# Side-chain choices in a minibinder for RNA polymerase subunit omega

A phenylalanine near the start of a helix offered the binder a broad aromatic surface, with an arginine beside it and aliphatic side chains farther along. It belonged to the target, the omega subunit of bacterial DNA-directed RNA polymerase.

Target sequence: MARITIEDCLENLHNRFELVHLAIERVKQLRKGAQPLVKCKNKEIVQALREIAQDKVKFENLEELAREAEEQRIFQALQIDTNQAEG

Starting binder, 94 residues: SEAERSALLDRFIDRTSSILGVEVSDSDRQLFKSLATAEDFSESVKLFTVQMMIEAGRKESIEDINDRLDRIEAKVGGSSEEGFVNATLDYIAQ

Structure prediction before any mutation:
Amino acid sequence: MARITIEDCLENLHNRFELVHLAIERVKQLRKGAQPLVKCKNKEIVQALREIAQDKVKFENLEELAREAEEQRIFQALQIDTNQAEG
Amino acid sequence: SEAERSALLDRFIDRTSSILGVEVSDSDRQLFKSLATAEDFSESVKLFTVQMMIEAGRKESIEDINDRLDRIEAKVGGSSEEGFVNATLDYIAQ
Repeated sequence: MARITIEDCLENLHNRFELVHLAIERVKQLRKGAQPLVKCKNKEIVQALREIAQDKVKFENLEELAREAEEQRIFQALQIDTNQAEG
Repeated sequence: SEAERSALLDRFIDRTSSILGVEVSDSDRQLFKSLATAEDFSESVKLFTVQMMIEAGRKESIEDINDRLDRIEAKVGGSSEEGFVNATLDYIAQ
């Protein structure tokens, strides 16, 4: 699954630099461990663009996705602490 | 520094716009510069390059452009923002 186009991404946005803005924010979330919304083996940039092209990432849900990513980070940290405490 | 990064980004935008013949509005410039922090510098440069090259009508796919930029980043070494920008501009000029 390697084919995406800027035109696919722009169908959901007003201009090309809104796309850059959205993709950067999503890449930040993915680097922090957010769950990929599209199955692919690409790096975070291509992953983010695929998610945008499939209308799974948009400005309307970006804040909620950010909260979910942070909750995942906190949950993982708490699980690690619990495991270490069993010693 | 922030001032050095800001000047580098302005040069990057101006040179890319000149090479590709694609205008960048002042509002787009400021948005891009606000996104291209130290933490996000590499990804911001890559995404800007992808967008500008596609808008200029270059034939490479997004995946091909991104793969080339990843290789450029690897050759430059990950700590030199100016080196990555310079090498990226050389690629764009091809």

That phenylalanine, target F17, met binder helices 2 and 3. Helix 3 also covered target V20, A23, I24, V27, I45 and L49, while helix 4 reached the target's N-terminal segment and its K43, V46 and R50. Each trial altered the best binder so far, called the working design. All structures and binding effects here were computed, and confirming them would take experiments.

## 1. L31I

L31I brought essentially no change in predicted binding. In helix 2, leucine had touched target F17 and H21, whereas isoleucine reached only H21. The leucine's contact with F17 therefore seemed to be worth little. The starting sequence remained the working design.

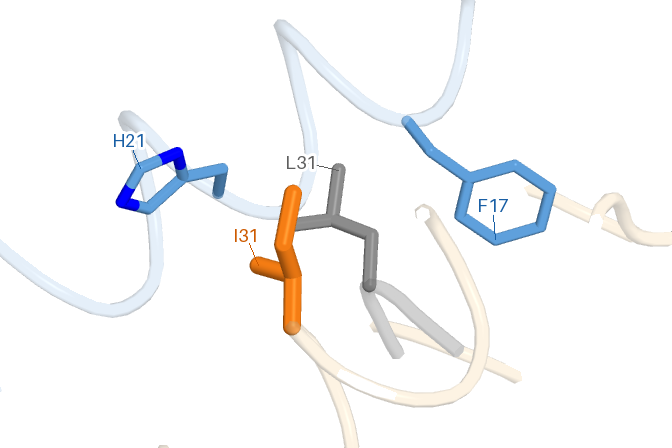
L31I beside target F17 and H21, with the old side chain gray, the new one orange and target residues blue. In every panel, a dashed line is a polar contact in that particular model; the text follows the consensus of the predictions, so the two can differ.

## 2. D28Y and E63Q

Given D28Y and E63Q, the variant was expected to fall short of the working design. D28 in helix 2 had rested on target F17, and E63 in helix 4 had formed a salt bridge with target R50. Losing that charge pair may have mattered, but the variant could not be placed reliably on the target. Neither change was kept.

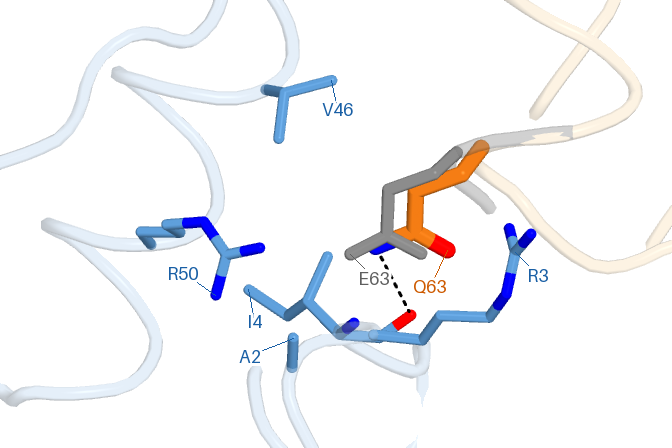
E63Q with target R3, I4, V46 and R50.

## 3. E39F and E55Q

In the variant with E39F and E55Q, predicted recognition of the target was poorer. The backbone of loop residue E39 had hydrogen-bonded to target R31, and E55 in helix 3 had paired with target R16. Glutamine cannot form that salt bridge, though without a dependable model of the complex the cause stayed uncertain. Both changes were dropped.

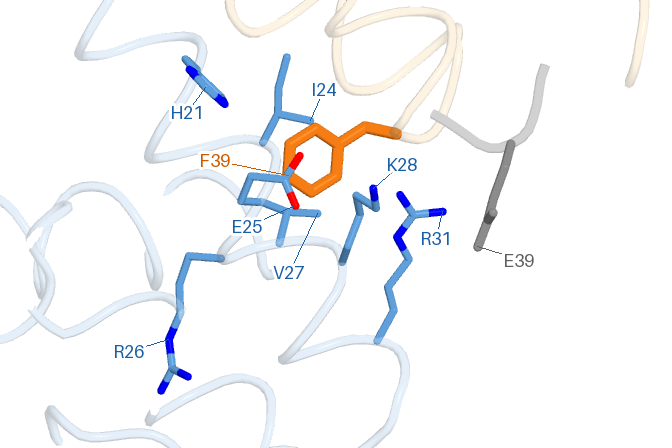
E39F, laid onto the earlier design's pose, near target I24, K28 and R31.

## 4. L31Y

Against the working design, L31Y was predicted to bind far more strongly. The tyrosine kept leucine's contacts with target F17 and H21, added target E18 and hydrogen-bonded to H21. A broad ring tipped with a hydroxyl plausibly suited this partly aromatic, partly polar patch. Among other shifts, binder F32 reached target F17 and binder D28 paired with target R16, while binder D40 lost its salt bridge to target R31. The change was carried forward.

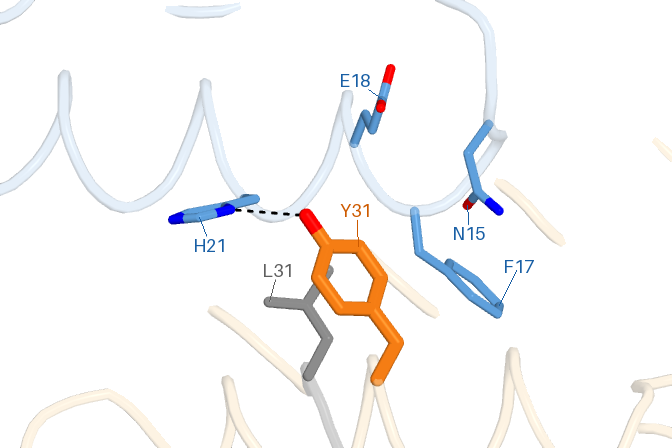
L31Y among target N15, F17, E18 and H21.

## 5. F48W

F48W gave a worse predicted binder. Both rings at this helix 3 position lay against target F17, but with tryptophan present, binder F32 and Q51 lost touch with it. The larger ring may have crowded its neighbors, a cost that new contacts with target R3 and R16 apparently did not repay. F48 stayed.

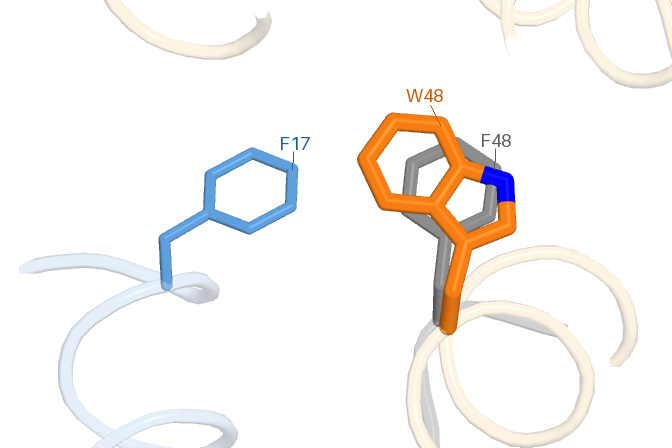
F48W next to target F17.

## 6. E43I and I54Q

With E43I and I54Q, both in helix 3, the variant was expected to surpass the working design. Isoleucine gave up glutamate's salt bridge to target R31 but lay against target I24, V27 and R31. Q54 touched target I6, as I54 had. Covering nonpolar surface may have been worth more than an exposed charge pair, although neither change was tested alone. Both were adopted.

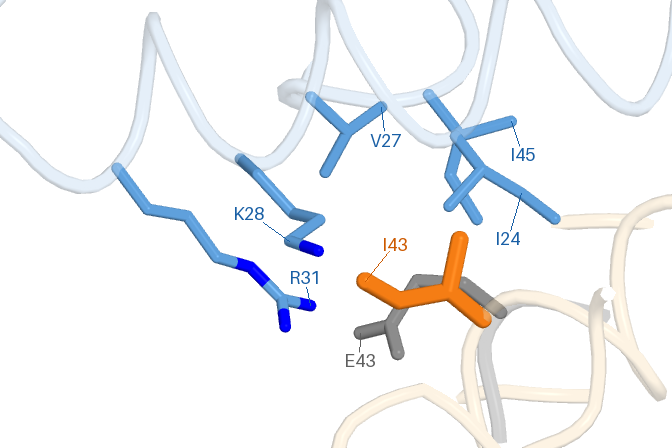
E43I with target I24, V27, K28, R31 and I45.

## 7. E39D, I62M and E63Y

Modelled recognition was poorer with E39D, I62M and E63Y. The shortened loop residue 39 made no lasting target contact. In helix 4, methionine kept target I4 and L49 but lost T5 and I6, and tyrosine traded the salt bridge with target R50 for glancing contacts. Either helix 4 loss could have contributed, and the set was discarded.

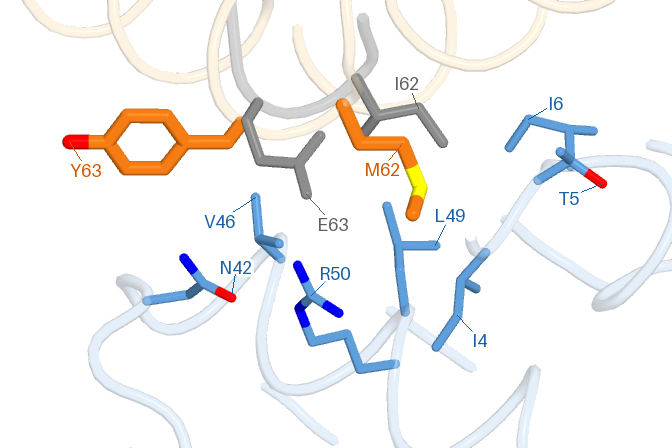
I62M and E63Y near target I4, T5, I6, V46 and R50.

## 8. I43E, S44L and N66W

Compared with the working design, I43E, S44L and N66W gave weaker computed binding. Glutamate regained its salt bridge to target R31 but abandoned target I24 and V27. Next door, L44 settled on I24, while W66 in helix 4 kept target I45 and lost V46. The result fitted a nonpolar preference at binder position 43 without proving it. None was retained.

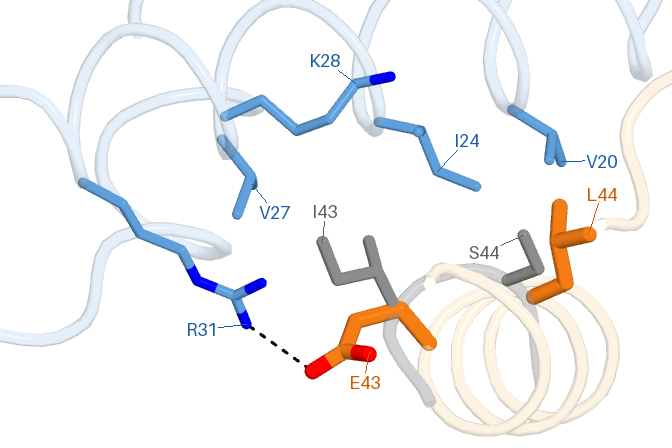
I43E and S44L beside target I24, V27 and R31.

## 9. I43E, L47I and I62H

I43E, L47I and I62H made a worse binder in the prediction. Position 43 again lost target I24 and V27. Both I47 in helix 3 and H62 kept most of their predecessors' partners but no longer reached target L49. Thinner hydrophobic coverage was a reasonable explanation, and the working design stood.

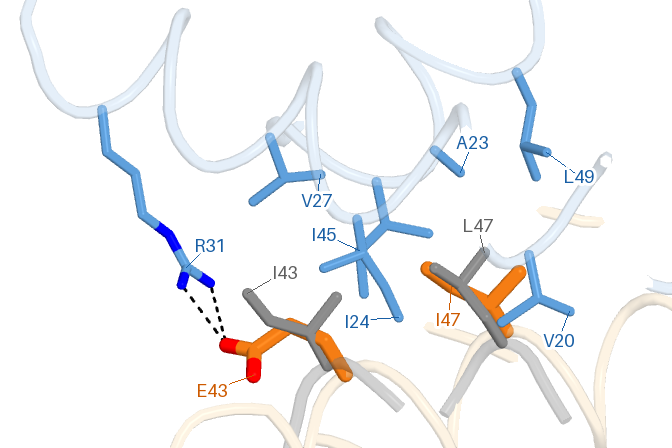
L47I and I43E with target I24, V27, R31, I45 and L49.

## 10. L35I and S44A

Given L35I and S44A, the variant was expected to outdo the working design. I35 in helix 2 met the same target residues as leucine, V20, H21 and I24, and A44 only grazed target I24, like serine. Binder F32 gained target V20, while binder D28 lost its salt bridge to target R16. These contacts did not clearly explain the gain; alanine's greater helix propensity may have helped. Both changes were kept.

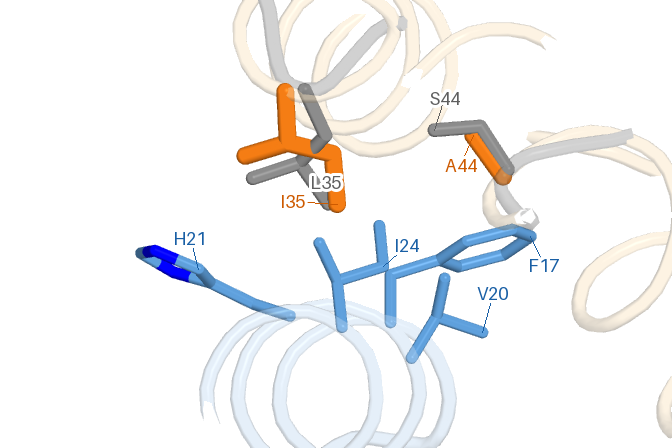
L35I and S44A near target F17, V20, H21 and I24.

## 11. D40T

In the D40T variant, predicted recognition was poorer. This loop aspartate had touched target I24 and formed a salt bridge with target K28, whereas threonine held only I24. Because the change came alone, it suggested that attraction to K28 outweighed any repulsion from nearby target E25. D40 was retained.

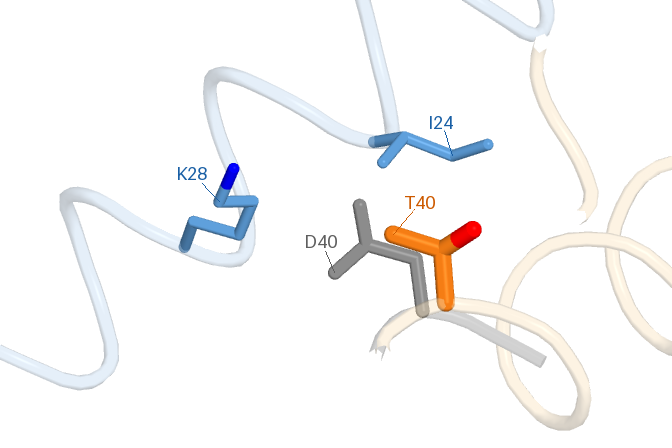
D40T beside target I24 and K28.

## 12. D28L and Q51E

Against the working design, D28L with Q51E was predicted to bind far more weakly. Leucine stayed on target F17 but lost aspartate's hydrogen bond to target N15. E51 in helix 3 gained a salt bridge to target R16 and left target I6. Binder Y31 also lost its packing against target E18 and H21, so the new charge pair apparently could not offset a wider disturbance. Both changes were rejected.

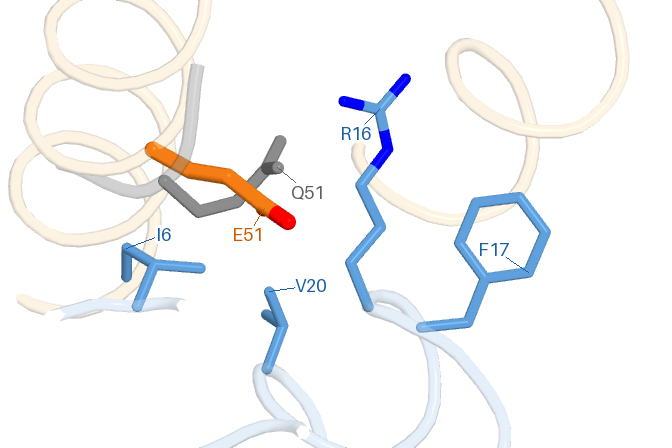
Q51E among target I6, R16, F17 and V20.

## 13. F32I and S61K

F32I and S61K produced a worse modelled binder. In helix 2, isoleucine still touched target F17 and V20, though without an aromatic face. At loop position 61, lysine lost serine's hydrogen bond to target R3 and brought a positive charge near that arginine. Either could have hurt, and neither was kept.

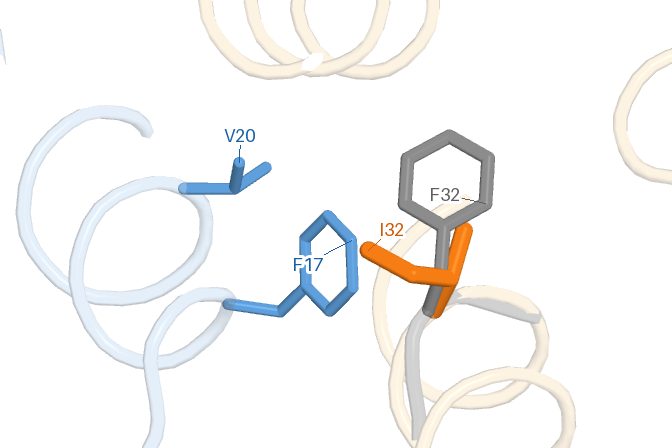
F32I against target F17 and V20.

## 14. D28Y and N66I

With D28Y and N66I, binding was expected to fall below that of the working design. Tyrosine kept target F17 but lost the hydrogen bond to target N15, and binder F48 slipped off F17. I66 touched target I45 and V46, as asparagine had, so its added hydrophobicity brought no new partners. The pair was set aside.

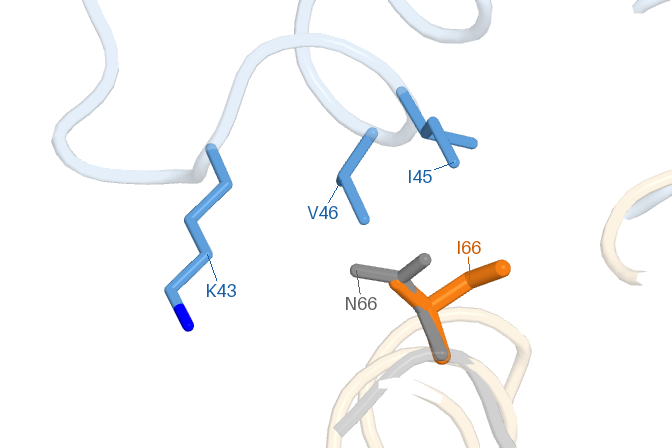
N66I near target K43, I45 and V46.

## 15. L47P, Q51M and M52Q

Computed recognition was poorer in the variant with L47P, Q51M and M52Q, all in helix 3. Proline kept target A23 and I45 but surrendered leucine's contacts with target V20, I24 and L49. Lacking a backbone amide hydrogen, it may also have distorted the helix. Although M51 lay against target R16, F17 and V20, and Q52 hydrogen-bonded to R16, the set was not adopted.

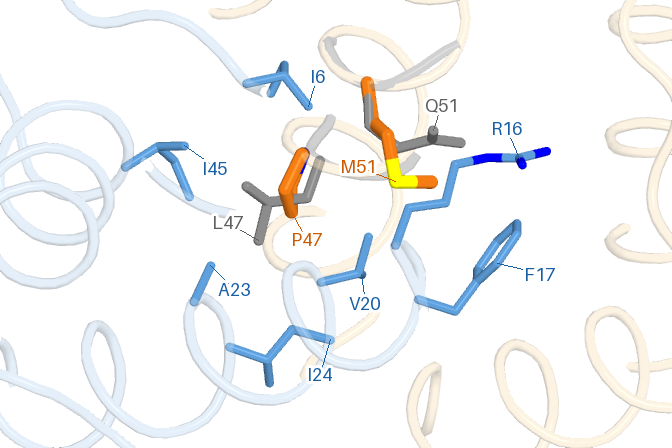
L47P and Q51M with target R16, F17, V20, A23, I24 and I45.

## 16. E23P, V50I and N66A

Relative to the working design, E23P, V50I and N66A gave stronger predicted binding. Loop residue 23 lost its backbone hydrogen bond to target R16, I50 in helix 3 merely brushed target I6 and I45, and A66 kept only a faint contact with target V46. These direct contacts did not account for the gain. Proline may have stiffened the loop and alanine steadied helix 4, or a new hydrogen bond from binder Q51 to R16 may have helped. All three were carried forward.

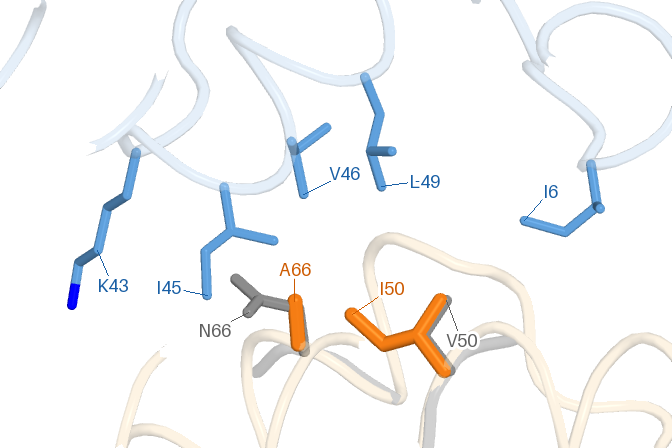
N66A and V50I near target I6, I45 and V46.

## 17. E39M and Q51Y

E39M and Q51Y made a far worse predicted binder. Methionine reached target I24 and E25, where glutamate had only skimmed target K28. Tyrosine kept the hydrogen bond to target R16 but exchanged target V20 for I6. Meanwhile, binder V24 and F32 lost target F17, and binder I35 lost V20. The bulky ring may have disrupted this cluster, though its effect was not isolated. Both changes were dropped.

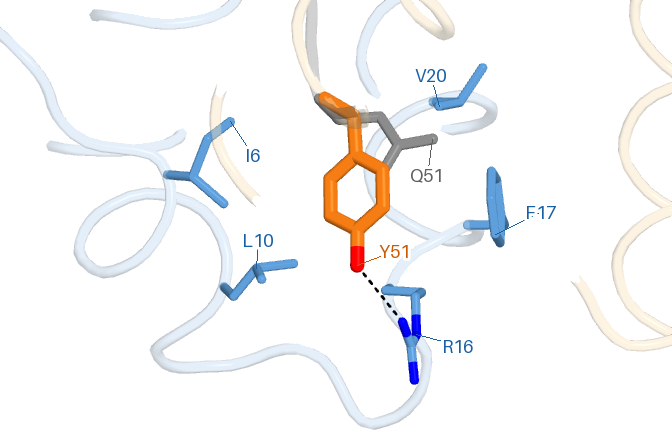
Q51Y among target I6, L10, R16, F17 and V20.

## 18. I35T and F48Y

Given I35T and F48Y, the variant was expected to roughly equal the working design. Threonine kept target H21 but lost V20 and I24, and tyrosine lay on target F17 as phenylalanine had. Either both changes were tolerated or their effects cancelled. The working design stayed as it was.

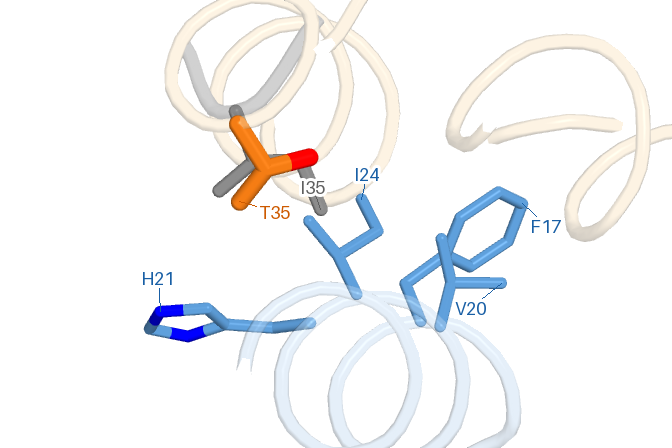
I35T and F48Y beside target F17, V20, H21 and I24.

## 19. Y31K

In the Y31K variant, modelled recognition was poorer. Lysine still touched target F17 but lost target E18 and H21, including the hydrogen bond. Binder Q51 also lost its hydrogen bond to target R16. A flexible, charged chain apparently could not stand in for the ring and hydroxyl, so Y31 remained.

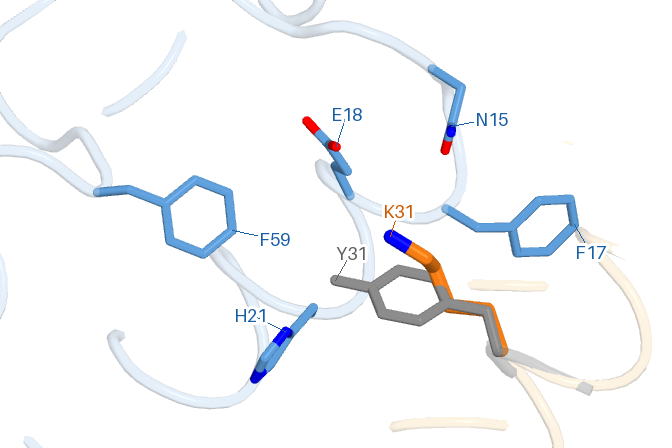
Y31K with target N15, F17, E18, H21 and F59.

## The resulting design

The best design came from trial 16 and was predicted to bind far better than the start. It carried E23P, L31Y, L35I, E43I, S44A, V50I, I54Q and N66A, and its interface was modelled with confidence.

Final sequence: SEAERSALLDRFIDRTSSILGVPVSDSDRQYFKSIATAEDFSIAVKLFTIQMMQEAGRKESIEDIADRLDRIEAKVGGSSEEGFVNATLDYIAQ

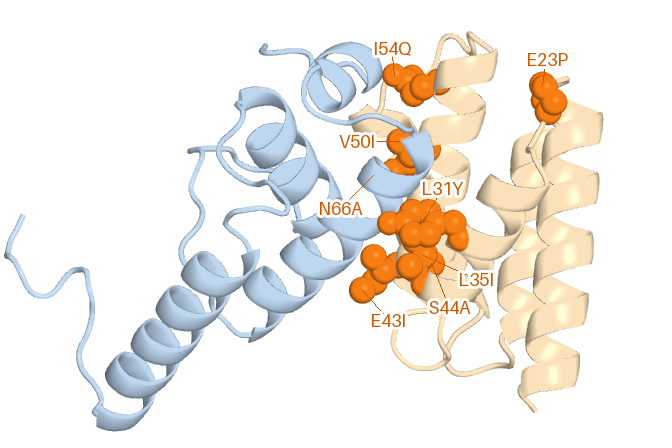
The final complex, with the target pale blue, the binder pale orange and side chains that differ from the start as orange spheres.

## What this target wants from a binder

The predictions most clearly favored tyrosine at binder position 31, spanning target F17, E18 and H21 and hydrogen-bonding to the histidine. Binder V24, D28, F32, F48 and Q51 completed the cluster around F17. Tryptophan at 48 was disfavored. So was every variant that replaced D28 or Q51, although those changes never came alone.

Along the target's hydrophobic stretch, the favored designs placed aliphatic side chains at binder positions 35, 43 and 47, with L47 reaching from target V20 to L49. Position 35 also accepted threonine when paired with F48Y. Binder I62 covered target I4, T5 and I6, and a small alanine sufficed at 66.

Charge appeared to help selectively. The predictions favored aspartate at binder position 40, facing target K28, and the best design retained binder D70 opposite target K43. Judging from combined changes, they argued against glutamate at binder positions 43 and 51 despite the salt bridges it formed, against proline within helix 3, and against a bulky ring at 51.